# Mutational analysis of a nanobody modelled against the exodeoxyribonuclease 7 small subunit

The starting design was a 122-residue nanobody (VHH) that lay across a largely helical surface of the exodeoxyribonuclease 7 small subunit from Anaerolineaceae. All structures were computed rather than measured, and every statement about binding is a prediction drawn from the modelled interface.

Target sequence: MTKKTTAITQTPVEELSYEQAYAELDGIVALLEQEQTDLEATIGWFERGQALAKHCQQLLDQAELRIRTLGGELPEDKSDDV

Starting nanobody sequence: QVQLVESGGGLVQAGGSLRLSCAASGSTSNLRVMGWYRQAPGKQRELVAVIIVGGSISYADSVEGRSTISSDNAKNTVYLQLSSLKPEDTAVYYCNAVVRKSDYSGERDDYWGQGTQVTVSS

Residues are numbered sequentially along each chain, not by an antibody scheme. At the centre of the interface, nanobody V33 (CDR1), V50 and I52 (CDR2) gathered around target L31, with V33 and I52 also covering G27. Nanobody R32 (CDR1), R100 and R108 (CDR3) formed salt bridges with target D26. Elsewhere in CDR2, V53 rested against target A23, I57 against I8 and S58 against W45, while S56 hydrogen-bonded to Q10 and E24. In the framework, Y37 hydrogen-bonded to target Q34, and D61 lay near the similarly charged target D38.

Mutations were made in the nanobody, and each design was compared with its parent, the highest-ranked sequence up to that point.

## 1. I52N/R108M

The double mutant I52N/R108M ranked worse than the starting design and was discarded. I52 had provided a hydrocarbon surface against target E24, G27, I28 and L31, while R108 had paired with D26 and E33 and lain against A30. The mutant could not be placed reliably on the target, so its contacts were unknown. Adding an amide to a largely nonpolar patch or removing a charge beside acidic residues could each have contributed.

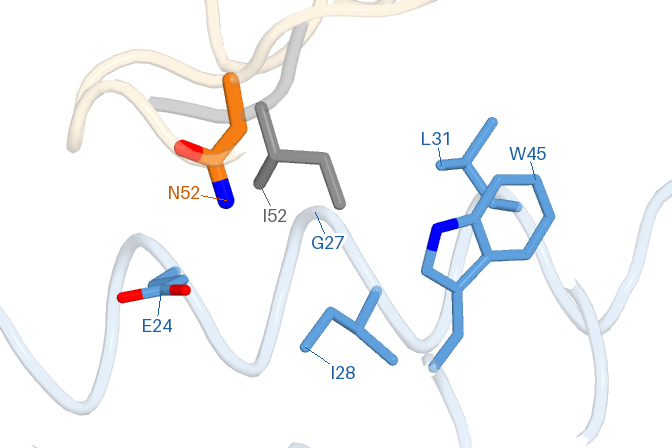
I52N, overlaid on the parent's pose near target E24, G27, I28, L31 and W45, with the old side chain in gray, the new one in orange and target residues in blue. Throughout, dashed lines are the polar contacts of just the one model drawn; the text follows the consensus of the predictions, so the two can differ.

## 2. S56Y

S56Y was predicted to be advantageous and became the parent. This CDR2 position gave up its hydrogen bonds to target Q10 and E24, and the tyrosine instead lay against Q10 and R48. Framework L47 also came into contact with target W45, and nanobody S58 gained a hydrogen bond to the same tryptophan. An aromatic ring can cover the long side chains of glutamine and arginine, and this broader contact, together with closer engagement of W45, probably outweighed the lost bonds.

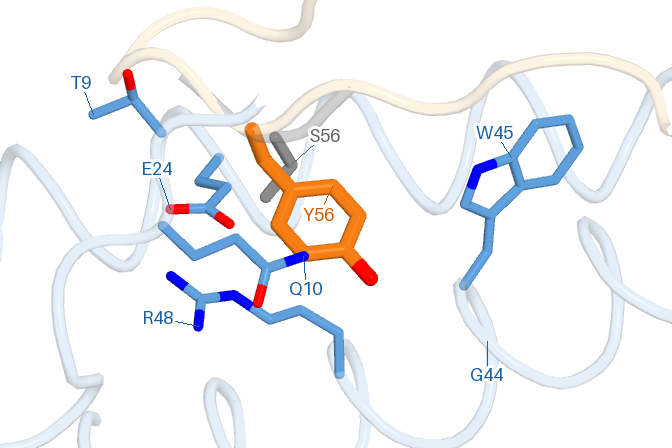
S56Y with target Q10, E24, W45 and R48.

## 3. Y56W/R108K

Combining Y56W with R108K gave a design that underperformed in silico, and neither mutation was kept. The tryptophan retained target Q10 and R48 and extended to E24, G44 and W45. The lysine lay against A30 and E33 but, despite its positive charge, reproduced neither of the arginine's salt bridges. Losing touch with D26 may have been costly, although a poor fit of the larger ring could not be excluded.

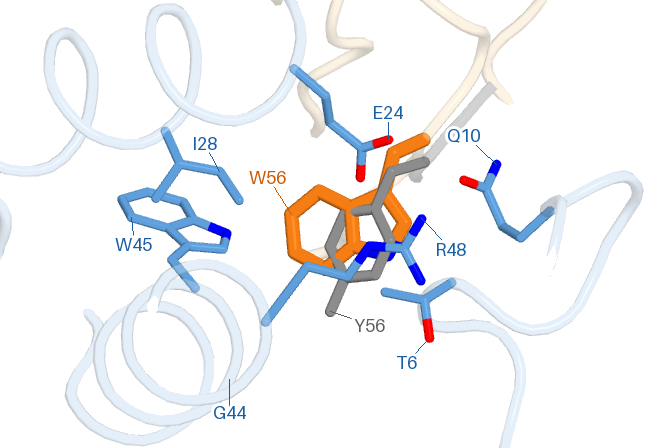
Y56W with target Q10, E24, G44, W45 and R48.

## 4. Y56E

Y56E ranked worse, so the tyrosine stayed. The glutamate touched target Q10 and E24, hydrogen-bonded to the side chain and backbone of T11, and formed a salt bridge with R48. However, it also brought a negative charge close to E24, and nanobody I52 lost contact with target I28. Repulsion and the loss of the aromatic surface plausibly cost more than the new polar contacts returned.

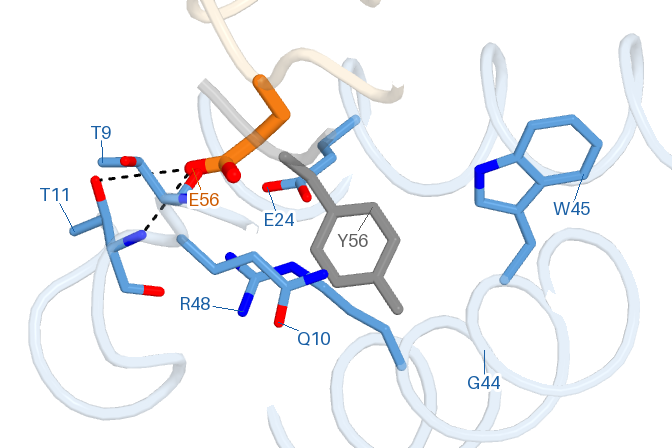
Y56E with target Q10, T11, E24 and R48.

## 5. I57E

I57E was predicted to be tolerated, with no clear gain, and was not adopted. In the parent, this CDR2 isoleucine only grazed target A7, I8 and T9, and the glutamate made no lasting contact. A side chain so loosely engaged probably had little to lose, and the new charge could remain in solvent.

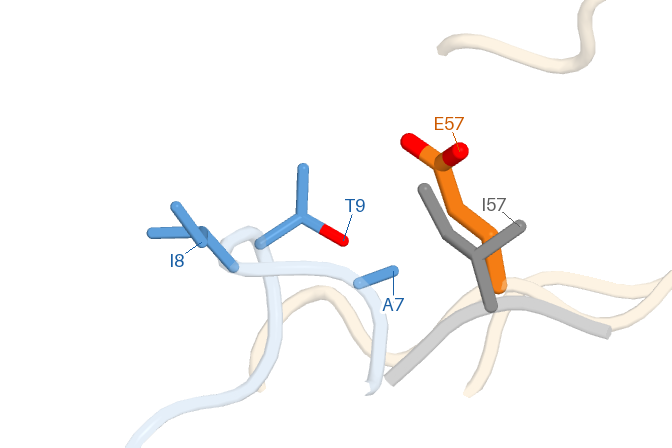
I57E with target A7, I8 and T9.

## 6. Y59I

The Y59I design ranked about level with the parent, which was retained. Y59 of CDR2 had rested against target I8, whereas the isoleucine merely brushed D38. The contact with I8, in a loop near the target's N terminus, therefore appeared dispensable.

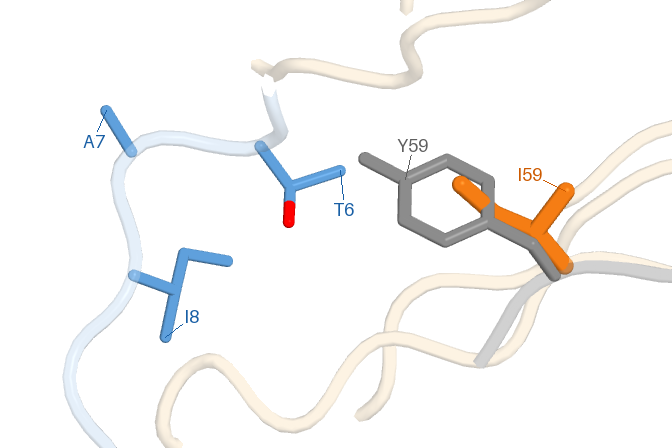
Y59I with target T6, A7 and I8.

## 7. V50L/Y56I

V50L/Y56I was predicted to be severely damaging and was rejected. V50 had contacted target L31, and Y56 had spanned Q10 and R48, but no dependable binding mode emerged for the mutant. Leucine may have crowded the centre of the interface, and isoleucine lacks the reach and flat face of tyrosine. The two effects could not be separated.

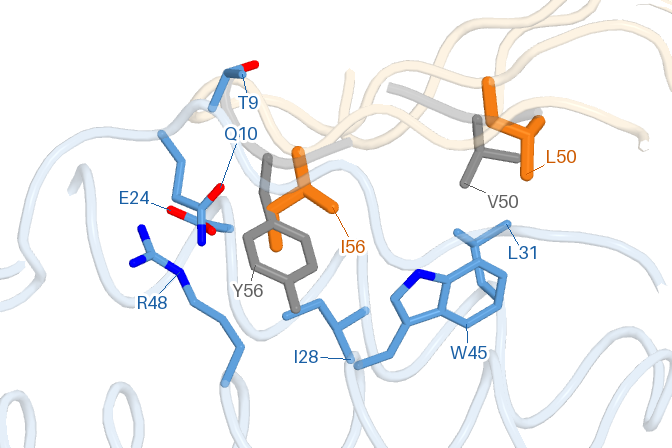
Y56I and V50L with target Q10, L31, W45 and R48.

## 8. Y56R/I57N

With Y56R/I57N, the nanobody underperformed its parent in silico, and both mutations were dropped. The arginine kept target Q10 but lost R48, while the asparagine held no consistent contact. Framework D61 also came near the similarly charged target E40. Since position 57 had tolerated glutamate, the likelier cause was the exchange of an aromatic ring for a positive charge near R48, though this was not tested alone.

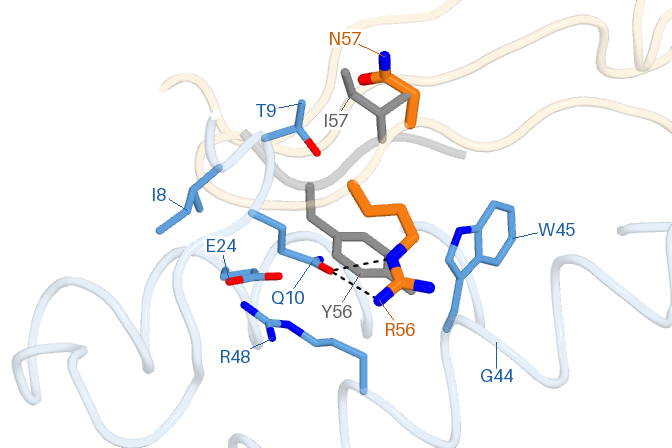
Y56R and I57N with target I8, T9, Q10, E24 and R48.

## 9. R108H

R108H outperformed the parent in silico and was carried forward alongside S56Y. The histidine gave up the salt bridges to target D26 and E33, but it hydrogen-bonded to D26 and sat against both D26 and A30. Nanobody R100 gained close contact with D26, and L47 with target D38. With R32 and R100 already supplying positive charge, a compact ring may have fitted this site better than another arginine. Unlike the lysine in design 3, it also stayed engaged with D26.

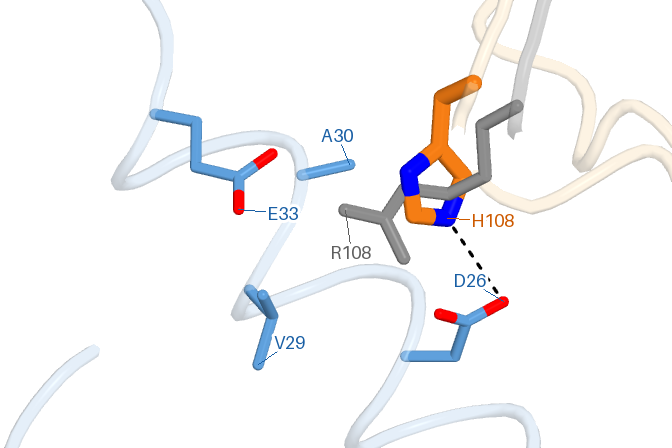
R108H with target D26, A30 and E33.

## 10. R32Q

Introducing R32Q was predicted to be damaging, and the arginine was kept. R32 had lain along target A23 and D26 and formed a salt bridge with D26, whereas glutamine reached both only marginally. Nanobody R100 lost its close contact with D26, and D110 lost a hydrogen bond to target Q34. Y56 gained contact with W45, but this apparently did not make up for the weakened hold on the acidic site.

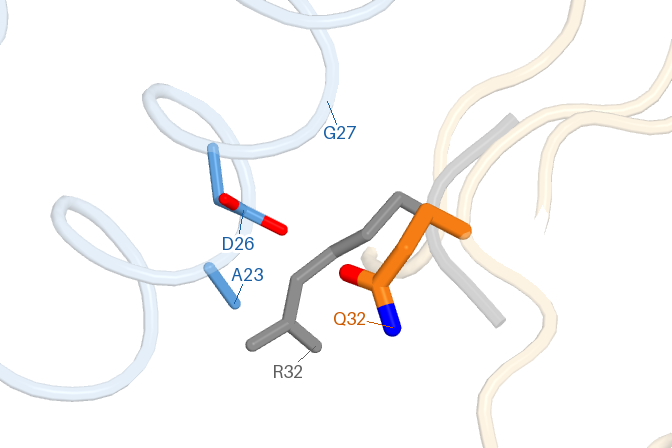
R32Q with target A23, D26 and G27.

## 11. S58R

S58R ranked far worse than the parent and was discarded. The serine had fitted against target W45 and hydrogen-bonded to it, while the arginine contacted A41 instead. Nanobody L47 lost both D38 and W45, and Y37 lost a hydrogen bond to Q36, although Y56 picked up W45. These wider losses suggested that the long side chain did not fit beside the tryptophan and pushed the neighbouring framework away from the target.

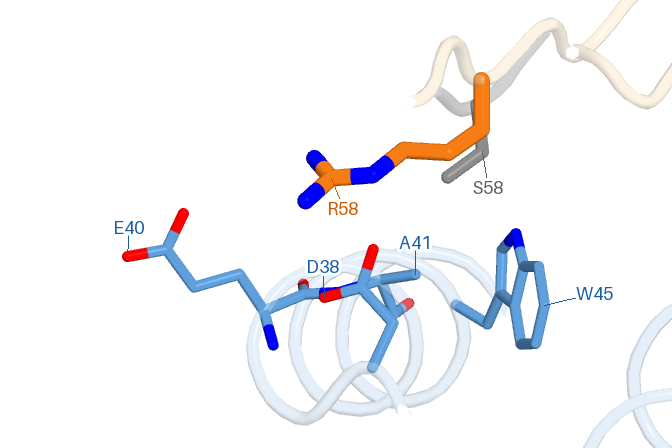
S58R with target D38, E40, A41 and W45.

## 12. V53L

The conservative mutation V53L underperformed in silico and was not retained. Valine had rested against target A23, whereas leucine made only glancing contact with E24. The shorter, β-branched side chain probably suited this shallow part of the helix better, as the extra length bought no useful contact.

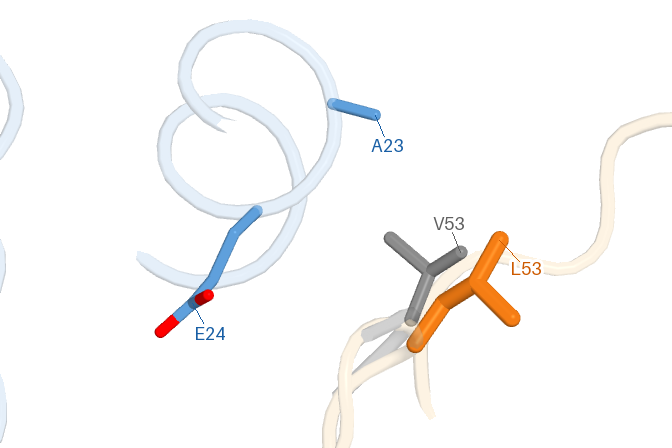
V53L with target A23 and E24.

## 13. R32N

R32N ranked worse, leaving the parent unchanged. Asparagine hydrogen-bonded to target D26 but lost the salt bridge and the close contact with A23 and D26. Nanobody H108 no longer sat against D26, and the bond from D110 to target Q34 disappeared. Together with R32Q, this suggested that a neutral amide could not replace the length and charge of arginine here.

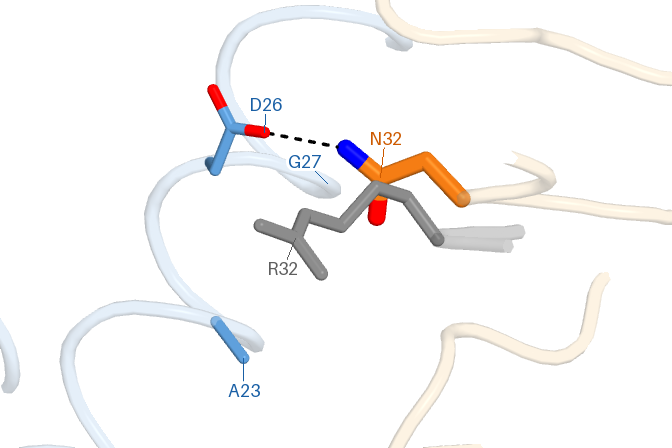
R32N with target A23, D26 and G27.

## 14. G54T/I57T

The CDR2 pair G54T/I57T was predicted to be advantageous, and both mutations entered the parent. G54 had only skimmed target T11, but T54 lay against Q20 and E24 and hydrogen-bonded to E24. T57 replaced a faint contact with T9 with a backbone hydrogen bond to Q10. Nanobody V50 lost contact with W45, and V53 loosened from A23. Two weakly engaged positions had thus acquired polar anchors, which plausibly explained the gain, though neither mutation could be credited alone.

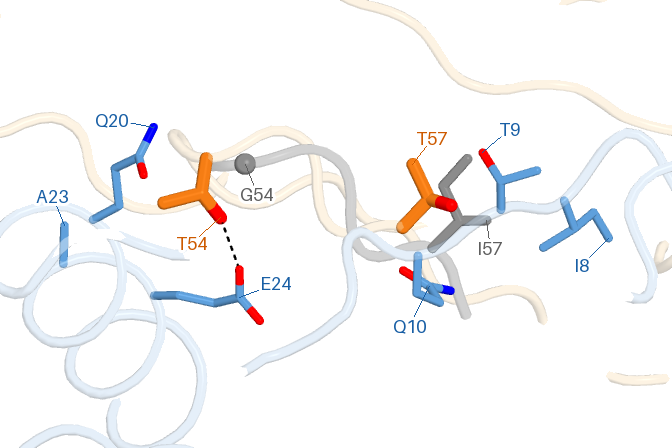
I57T and G54T with target T9, Q10, Q20 and E24.

## 15. R32F/V50R

R32F/V50R underperformed by a wide margin in silico and was rejected. The parent paired R32 with target D26 and set V50 against L31, whereas the position of the mutant on the target remained uncertain. Phenylalanine cannot form the salt bridge, and arginine would put a bulky charged group beside a nonpolar leucine. Either mismatch, or both, could have disrupted the modelled interface.

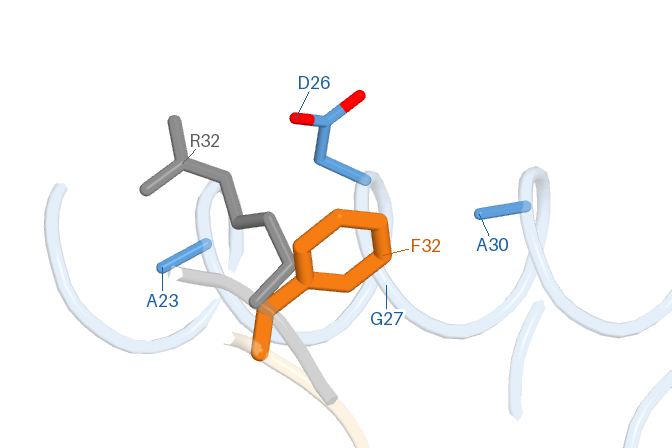
R32F with target A23, D26, G27 and A30.

## 16. I52T/D110N

I52T/D110N was predicted to be tolerated but offered no improvement, so it was not adopted. T52 kept target E24 while losing G27, I28 and L31, and N110 preserved the CDR3 hydrogen bond to Q34. Nanobody Y37 and N96 lost their bonds to Q36 and Q34, respectively. New contacts formed between nanobody R32 and target G27, V50 and W45, and T54 and L16. These may have offset the losses, but the contacts did not clearly explain why so much change had so little effect.

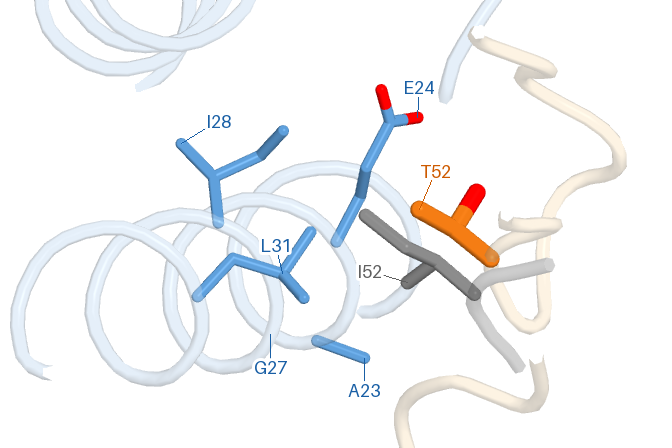
I52T with target E24, G27, I28 and L31.

## 17. V53M/D110Q

The V53M/D110Q design ranked worse and was set aside. V53 had lightly touched target A23, and methionine found no stable partner. Q110 lay against target Q34 without the hydrogen bond that aspartate had made. Nanobody T54 exchanged Q20 for A23, while V50 and Y56 gained contact with W45. The lost bond and the longer side chain at 53 were both plausible causes, the latter consistent with V53L.

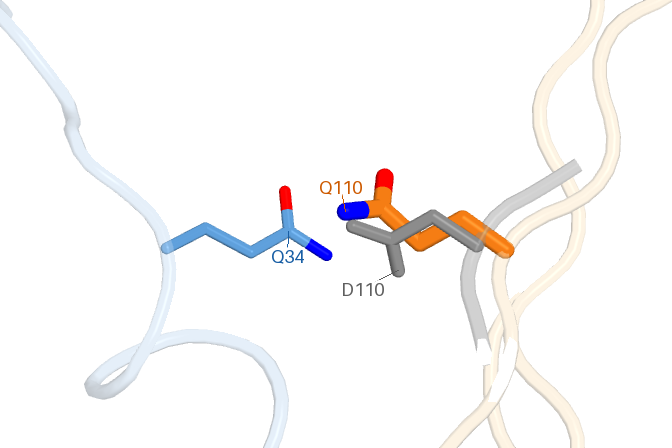
D110Q with target Q34.

## Final design

The best design overall was design 14, which carried G54T/S56Y/I57T/R108H. It ranked far better than the starting nanobody, and its predicted interface was of moderate confidence.

Final nanobody sequence: QVQLVESGGGLVQAGGSLRLSCAASGSTSNLRVMGWYRQAPGKQRELVAVIIVTGYTSYADSVEGRSTISSDNAKNTVYLQLSSLKPEDTAVYYCNAVVRKSDYSGEHDDYWGQGTQVTVSS

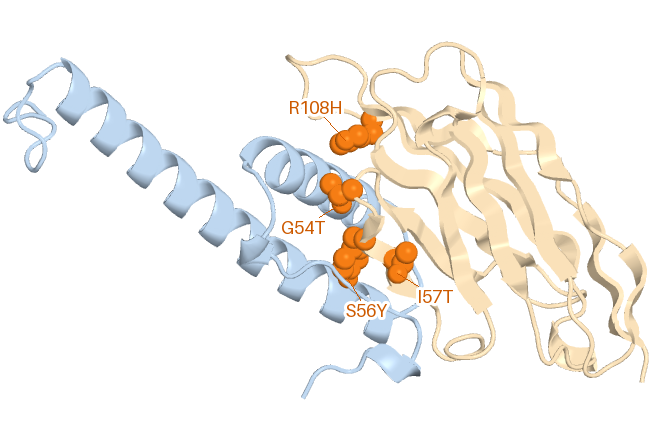
The final complex, with the target in pale blue, the nanobody in pale orange and side chains that differ from the start as orange spheres.

## What the predictions favored for this target

The predictions favored a compact nonpolar centre, with nanobody V33, V50 and I52 around target L31. Both designs that enlarged V50 ranked far worse, although each carried a second mutation. Position 52 accepted threonine alongside D110N, so its full hydrophobic contact did not appear essential.

At target D26, the preferred arrangement combined salt bridges from R32 and R100 with a hydrogen-bonding histidine at 108. In CDR2, the models favored tyrosine at 56 against target Q10, E24 and R48, a small serine at 58 beside W45, and valine at 53. Threonines at 54 and 57 were favored as a pair, bonding to target E24 and Q10. Nanobody Y37, N96 and D110 held the target's Q34–Q36 loop through hydrogen bonds, and L47 covered D38 and W45. The side chains at 57 and 59 appeared more permissive.

The changes to avoid, on these predictions, were removing the charge at 32, placing a charge at 56, and lengthening the side chains at 50, 53 or 58. Added polar contacts alone did not ensure a better rank, and side chains that matched the local shape without creating repulsion generally fared best.